The target is an acylphosphatase from Synchytrium.

Target sequence: METASSSSSSSSSANASTKPLWTVSYQIHGKVQGVFFRKYTCHKGQTLGINGYVKNHDNGWVEGIAQGPKSQVEAFKKWISSEGSPKSRIDSFHWSNEGLIDKLEHQAFSIKD

Starting minibinder: SMTLAEYLREIKRHPELGTKPLEELAFMLAGAVKFPELGERFSEERIDRFFAAFERAVDRQDDEAMLRILEEIIEGLEQ

Predicted complex (target, then binder):
Amino acid sequence: METASSSSSSSSSANASTKPLWTVSYQIHGKVQGVFFRKYTCHKGQTLGINGYVKNHDNGWVEGIAQGPKSQVEAFKKWISSEGSPKSRIDSFHWSNEGLIDKLEHQAFSIKD
Amino acid sequence: SMTLAEYLREIKRHPELGTKPLEELAFMLAGAVKFPELGERFSEERIDRFFAAFERAVDRQDDEAMLRILEEIIEGLEQ
């Protein structure tokens, strides 16, 4: 029988570093091509101060990566999954490769295509 | 107050600006402010075709295509 009475599972030393950076990969399905979705997404990412990219997929969805402070990436996730561009209709979305990162992997938020 | 057609015609008067004003126009037309005049003159399907063509023209930096699409919109608004 173990008698560990003072064990700490907190990662307080990790909290002493620079502000945490978050990454997420995304796919957005619906009426999301031909409606300036990429341009609005790029503007939103730049306004939020996050980095990454957005692109059209040949099969009809929009996809990309968003990286930056976690609160800003969460705001981006909420916007891109619920609002999008004015003429868009968002039917479904998917997040992947989501978590903490040590440094940004993109220098700006840009449109790829 | 200015009609959508008058606004678009004013934008066309700035050809010296190249593609950037036309890209901004496309952004505004697809944009945060709905233009009810479009729905009064065009079917939803035709509006969708206009914006898809505009987006392709912006992607290709095709000023002539952007101007042709803009003229079609203006002509339909003025009929």

Every structure and binding outcome here comes from prediction, and nothing has been measured.

## Step 1: E55L

We begin on helix 4 of the binder with E55L, which scores below the starting design. The glutamate hydrogen-bonds to the backbone of the target's loop residues G34 and F36, rests against both, and forms a salt bridge with the target's R38. Leucine can offer only the packing, and the variant has no reliably predicted pose. The carboxylate probably helps anchor the binder, and we keep E55.

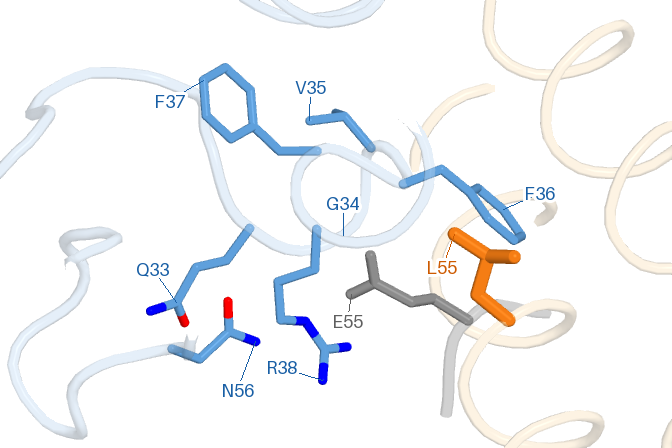
E55L laid onto the earlier pose near the target's G34, F36 and R38, with the old side chain gray, the new one orange and target residues blue. Only one of the repeated predictions is pictured each time, with dashes for its possible hydrogen bonds; a bond that most other predictions lack is treated as absent in the text.

## Step 2: I47R

On the same helix, I47R brings a predicted loss. The isoleucine only grazes the target's K87, yet with arginine the binder's placement becomes uncertain. A positive charge may be unwelcome beside that lysine, or the binder may need isoleucine for its own packing. The starting sequence remains our working design.

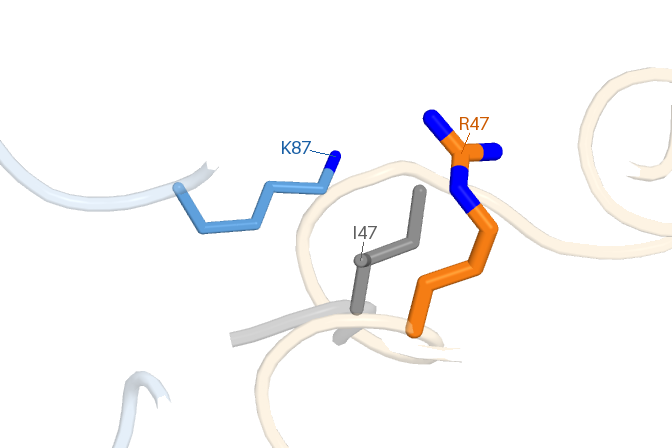
I47R beside the target's K87.

## Step 3: A32L

Now we move to helix 2, where A32L is predicted to bind far better. The alanine's backbone hydrogen-bonds to the target's Y40, whereas the leucine has no consistent contact with the target at all. The new contacts appear elsewhere along the helix: binder E24 forms a salt bridge with target K39, binder F27 reaches target H43, and binder A30 settles against target Y40.

One reading is that the larger side chain alters packing within the binder, so that helix 2 meets the target more favorably. We carry A32L forward.

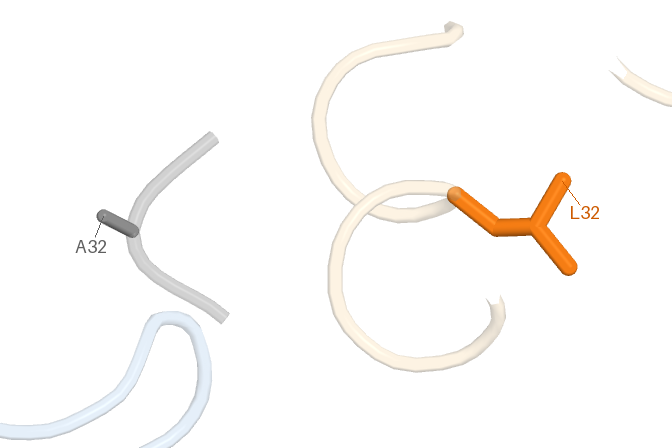
A32L with the old binder laid onto the new pose and no target residue close enough to draw.

## Step 4: P15V

In helix 1, P15V scores above the working design. Neither proline nor valine stays in touch with the target. Elsewhere, the binder's E24 and E44 lose their salt bridges to the target's K39 and K87, respectively, and binder A30 parts from target F36.

The contacts do not explain this gain. Proline lacks the backbone hydrogen that helices use for hydrogen bonding, so replacing it may help the binder's own fold. P15V joins the working design.

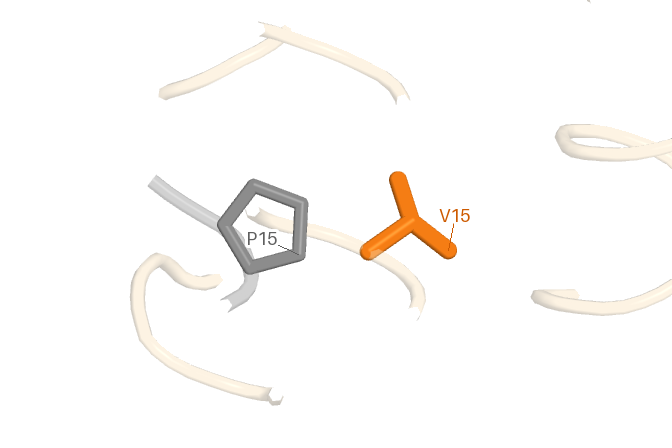
P15V, with no target residue near enough to show.

## Step 5: V33E

Back on helix 2, V33E makes a poorer predicted binder. Valine lies against the target's K87, and you might expect a glutamate to pair with that lysine. It does touch both P86 and K87 on the target, but no salt bridge appears. Meanwhile, binder A30 trades target P86 for F36. The likely cost is a charge partly shielded from water without a good partner, and valine stays.

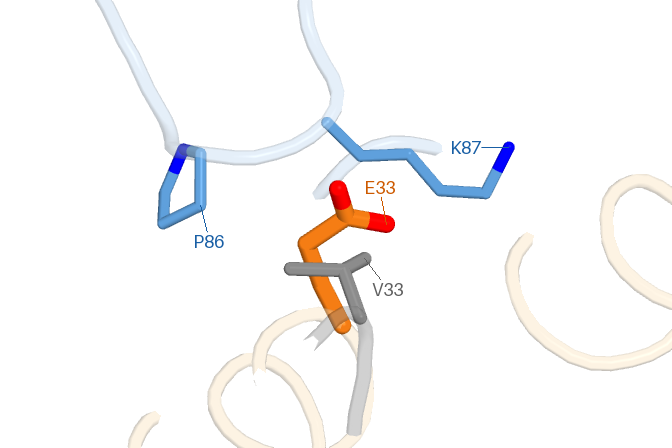
V33E with the target's P86 and K87.

## Step 6: F27R

The substitution F27R, also in helix 2, is predicted to bind worse. The phenylalanine ring spreads across K39, Y40 and H43 on a target helix. Arginine keeps only H43, although binder A30 picks up target F36. A broad, nonpolar ring seems to suit this surface better than a flexible, positive side chain, especially so near a lysine. We retain F27.

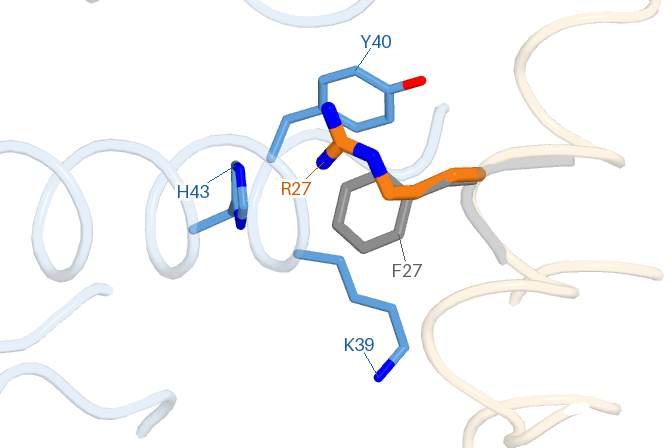
F27R facing the target's K39, Y40 and H43.

## Step 7: F54V

With F54V in helix 4, we see a large predicted loss. The binder's F54 sits against the target's F36, one aromatic residue on another, and with valine no dependable pose emerges. Valine is still hydrophobic, but it is probably too short to fill that space, and it is also less at home in a helix. The working design is unchanged.

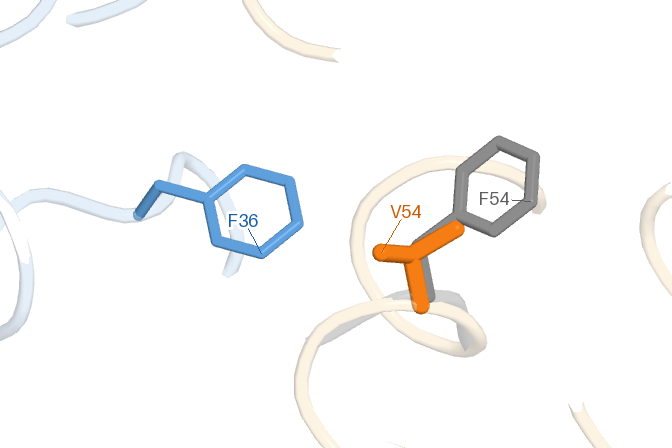
F54V laid onto the earlier pose, next to the target's F36.

## Step 8: A26E, F27R and A52D

Here A26E and F27R in helix 2 come together with A52D in helix 4, and the variant scores far below the working design. Beforehand, binder A26 nestles against the target's F36 and K39, binder F27 covers the target's K39, Y40 and H43, and binder A52 just brushes target G34. Afterward, the complex cannot be modelled with confidence.

Each substitution puts a charge where a nonpolar side chain was. F27R is already unfavorable alone, but we cannot divide the larger loss among the three. None is kept.

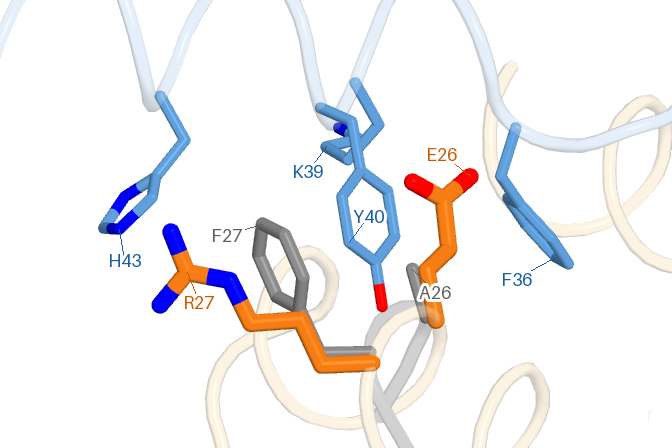
F27R and A26E laid onto the earlier pose, with the target's F36, K39, Y40 and H43.

## Step 9: A26D

A26D on its own is predicted to bind far worse. Like alanine, the aspartate touches the target's F36 and K39, and it even adds a salt bridge to that lysine. Over on helix 4, however, binder E55 loses its packing against target F36.

So a new salt bridge need not mean a better design. Holding a carboxylate against an aromatic ring may cost more than the charge pair returns, and aspartate is also a much poorer helix former than alanine. We stay with A26.

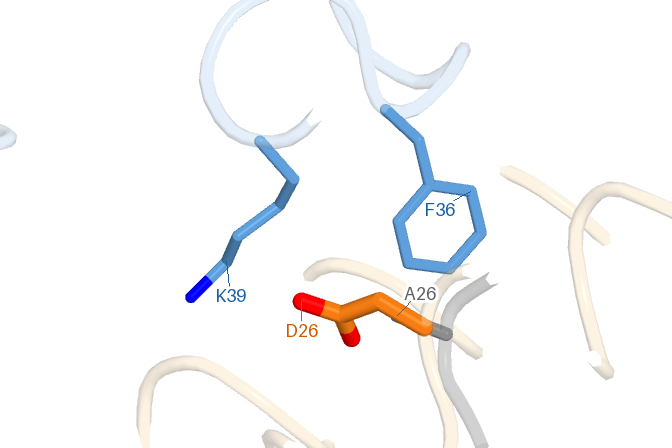
A26D beside the target's F36 and K39.

## Step 10: A30I

One turn along helix 2, A30I gives a much poorer predicted binder. Alanine contacts the target's Y40 and P86. Isoleucine keeps those and adds target F36, while binder A52 gains a backbone-to-backbone hydrogen bond with target G34.

The contacts alone would suggest an improvement, so they do not account for the result. Perhaps the branched side chain crowds a spot where alanine lets the helix sit close. Alanine remains in the working design.

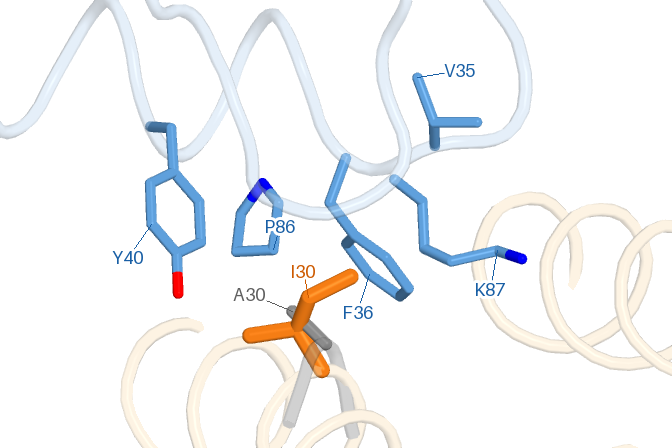
A30I among the target's V35, F36, Y40, P86 and K87.

## Step 11: A26R, F27R and I47R

Combining A26R, F27R and I47R produces a large predicted loss. The original helix 2 residues together cover the target's F36, K39, Y40 and H43, and binder I47 lies at the edge of target K87. With the arginines, the prediction finds no trustworthy placement.

Bulky positive side chains near target lysines plausibly bring both crowding and repulsion. F27R and I47R have each lost alone, so this tells us little about A26R itself. We discard the set.

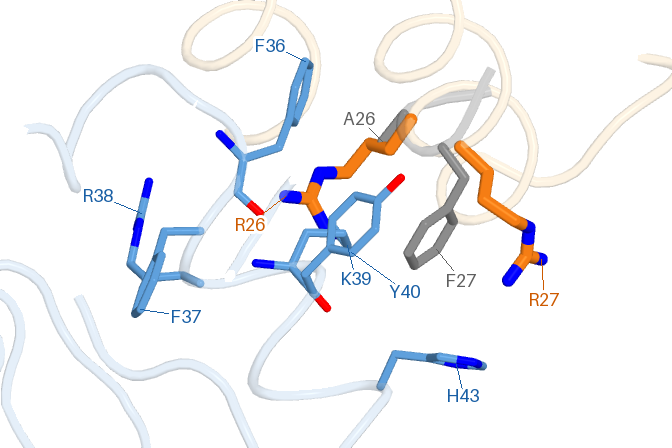
F27R and A26R laid onto the earlier pose, near the target's F36, K39, Y40 and H43.

## Step 12: F27R, I47R and D48E

This time F27R and I47R are joined by D48E in helix 4, and the result scores far below the working design. Binder D48 forms salt bridges with the target's K31 and K87, binder I47 skims that same K87, and binder F27 lies on the target helix. The variant's pose is too uncertain to say what survives.

Glutamate preserves the negative charge, which makes the arginines the likelier culprits, though its extra length could matter too. Nothing is carried forward from this step.

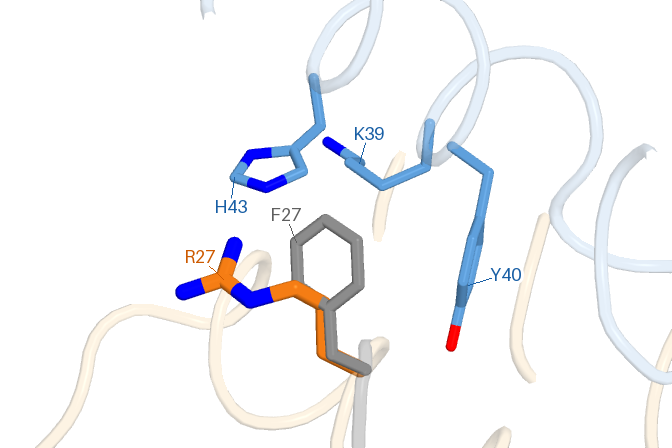
F27R laid onto the earlier pose, opposite the target's K39, Y40 and H43.

## Step 13: L29F, G31T and G39K

Now L29F and G31T in helix 2 come with G39K in helix 3, and together they make a better predicted binder. Binder F29 meets target F36, as the leucine did. Binder T31 lightly touches target Y40, where glycine had no lasting contact, and binder position 39 has no steady target partner either way. In addition, binder A30 regains target F36, and binder I47 now rests against target K87.

An aromatic ring may fit target F36 better, and replacing glycines may steady the helices, but we cannot credit any one substitution. All three enter the working design.

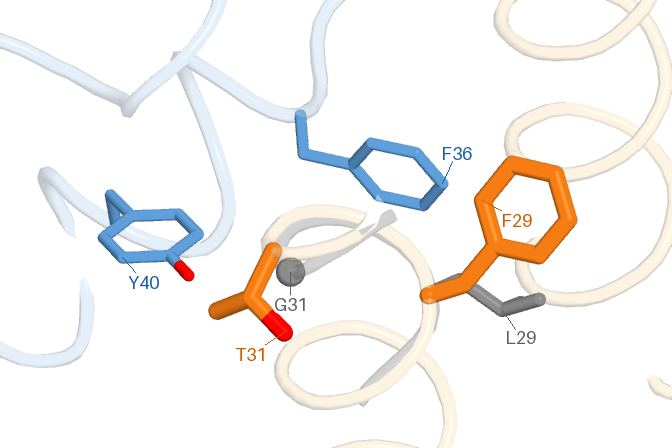
L29F and G31T with the target's F36 and Y40.

## Step 14: D48K

Reversing a charge on helix 4 with D48K leads to a large predicted loss. The aspartate pairs with the target's K31 and K87, whereas the lysine variant has no convincing pose. Attraction presumably turns into repulsion, which argues for a negative charge at this position. We keep D48.

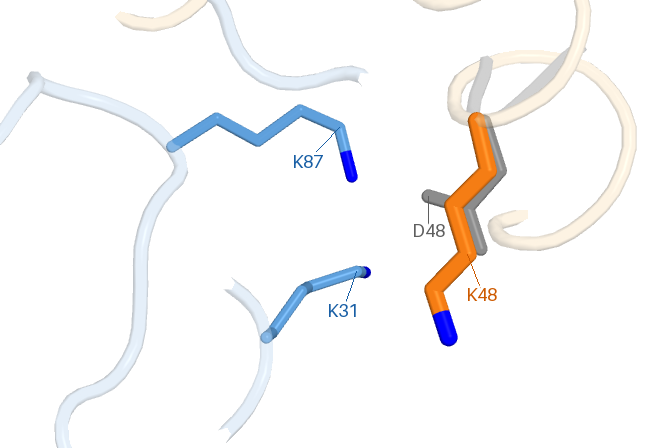
D48K laid onto the earlier pose, with the target's K31 and K87.

## Step 15: A52L

A52L, on the same helix, scores about level with the working design. Alanine makes only glancing contact with the target's G34, and leucine does no more. There appears to be room for a larger side chain, but little for it to grip. The substitution is not adopted.

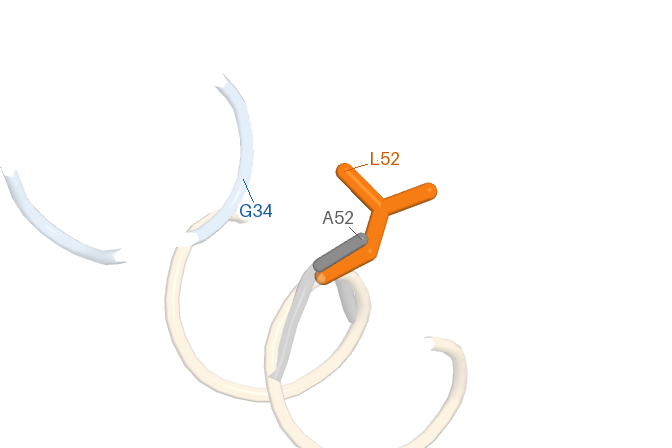
A52L near the target's G34.

## Step 16: F29Y

In helix 2, F29Y leaves predicted binding essentially unchanged. Both rings lie against the target's F36, and the added hydroxyl seems neither to help nor to interfere. The working design keeps phenylalanine.

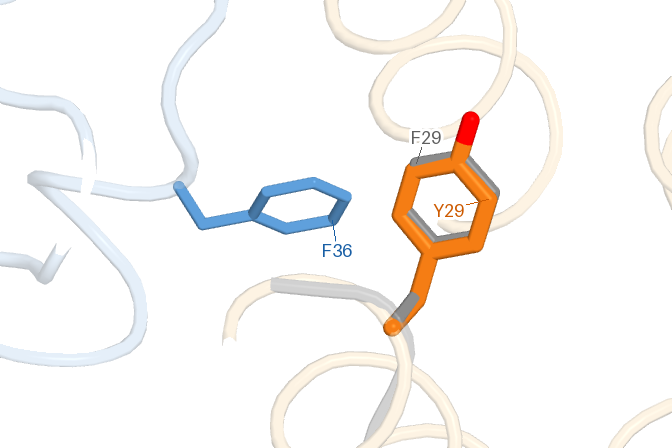
F29Y beside the target's F36.

## What the predictions favor

The best design is the one from step 13. It carries P15V, L29F, G31T, A32L and G39K, has a confidently modelled interface, and is predicted to bind far better than the start.

Final sequence: SMTLAEYLREIKRHVELGTKPLEELAFMFATLVKFPELKERFSEERIDRFFAAFERAVDRQDDEAMLRILEEIIEGLEQ

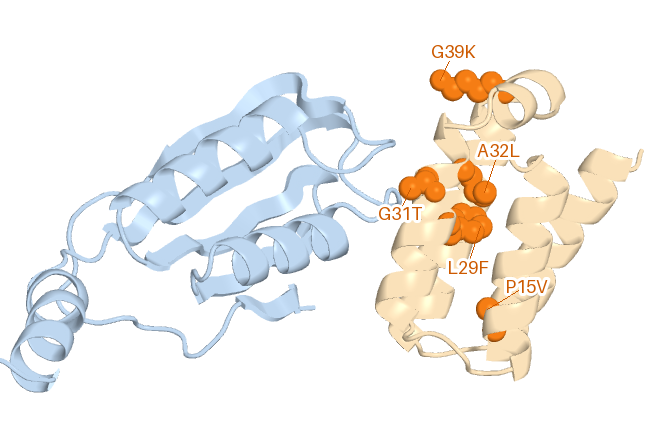
The whole final complex, with the target pale blue, the binder pale orange and the side chains that differ from the start as orange spheres.

So what does this target want? First, the predictions favor a nonpolar surround for its F36, supplied by the binder's A26, F29, A30, F51 and F54. Size appears to matter in both directions: alanine is preferred at 26 and 30, while position 54 does much better with phenylalanine than with valine. Position 29 accepts phenylalanine or tyrosine. Alongside, an aromatic at binder position 27 covers the target's K39, Y40 and H43, and the binder's nonpolar V33 and I47 lie against target K87.

Second, they favor acidic side chains on helix 4. Binder E55 engages the backbone of the target's G34 and F36 and pairs with its R38, while binder D48 pairs with the target's K31 and K87. The binder's E44 shares those lysines, its D59 pairs with the target's R38 and K39, its V58 touches target K39, and its E23 on helix 2 hydrogen-bonds to target H43, although no substitution tests these positions.

The predictions argue against positive charges facing the target's lysines, against charged residues at binder positions 26, 27 and 33, and against extra bulk at 30, even when new contacts appear. They also reward looking beyond the interface, since L32 and V15 each improve predicted binding without any steady contact with the target.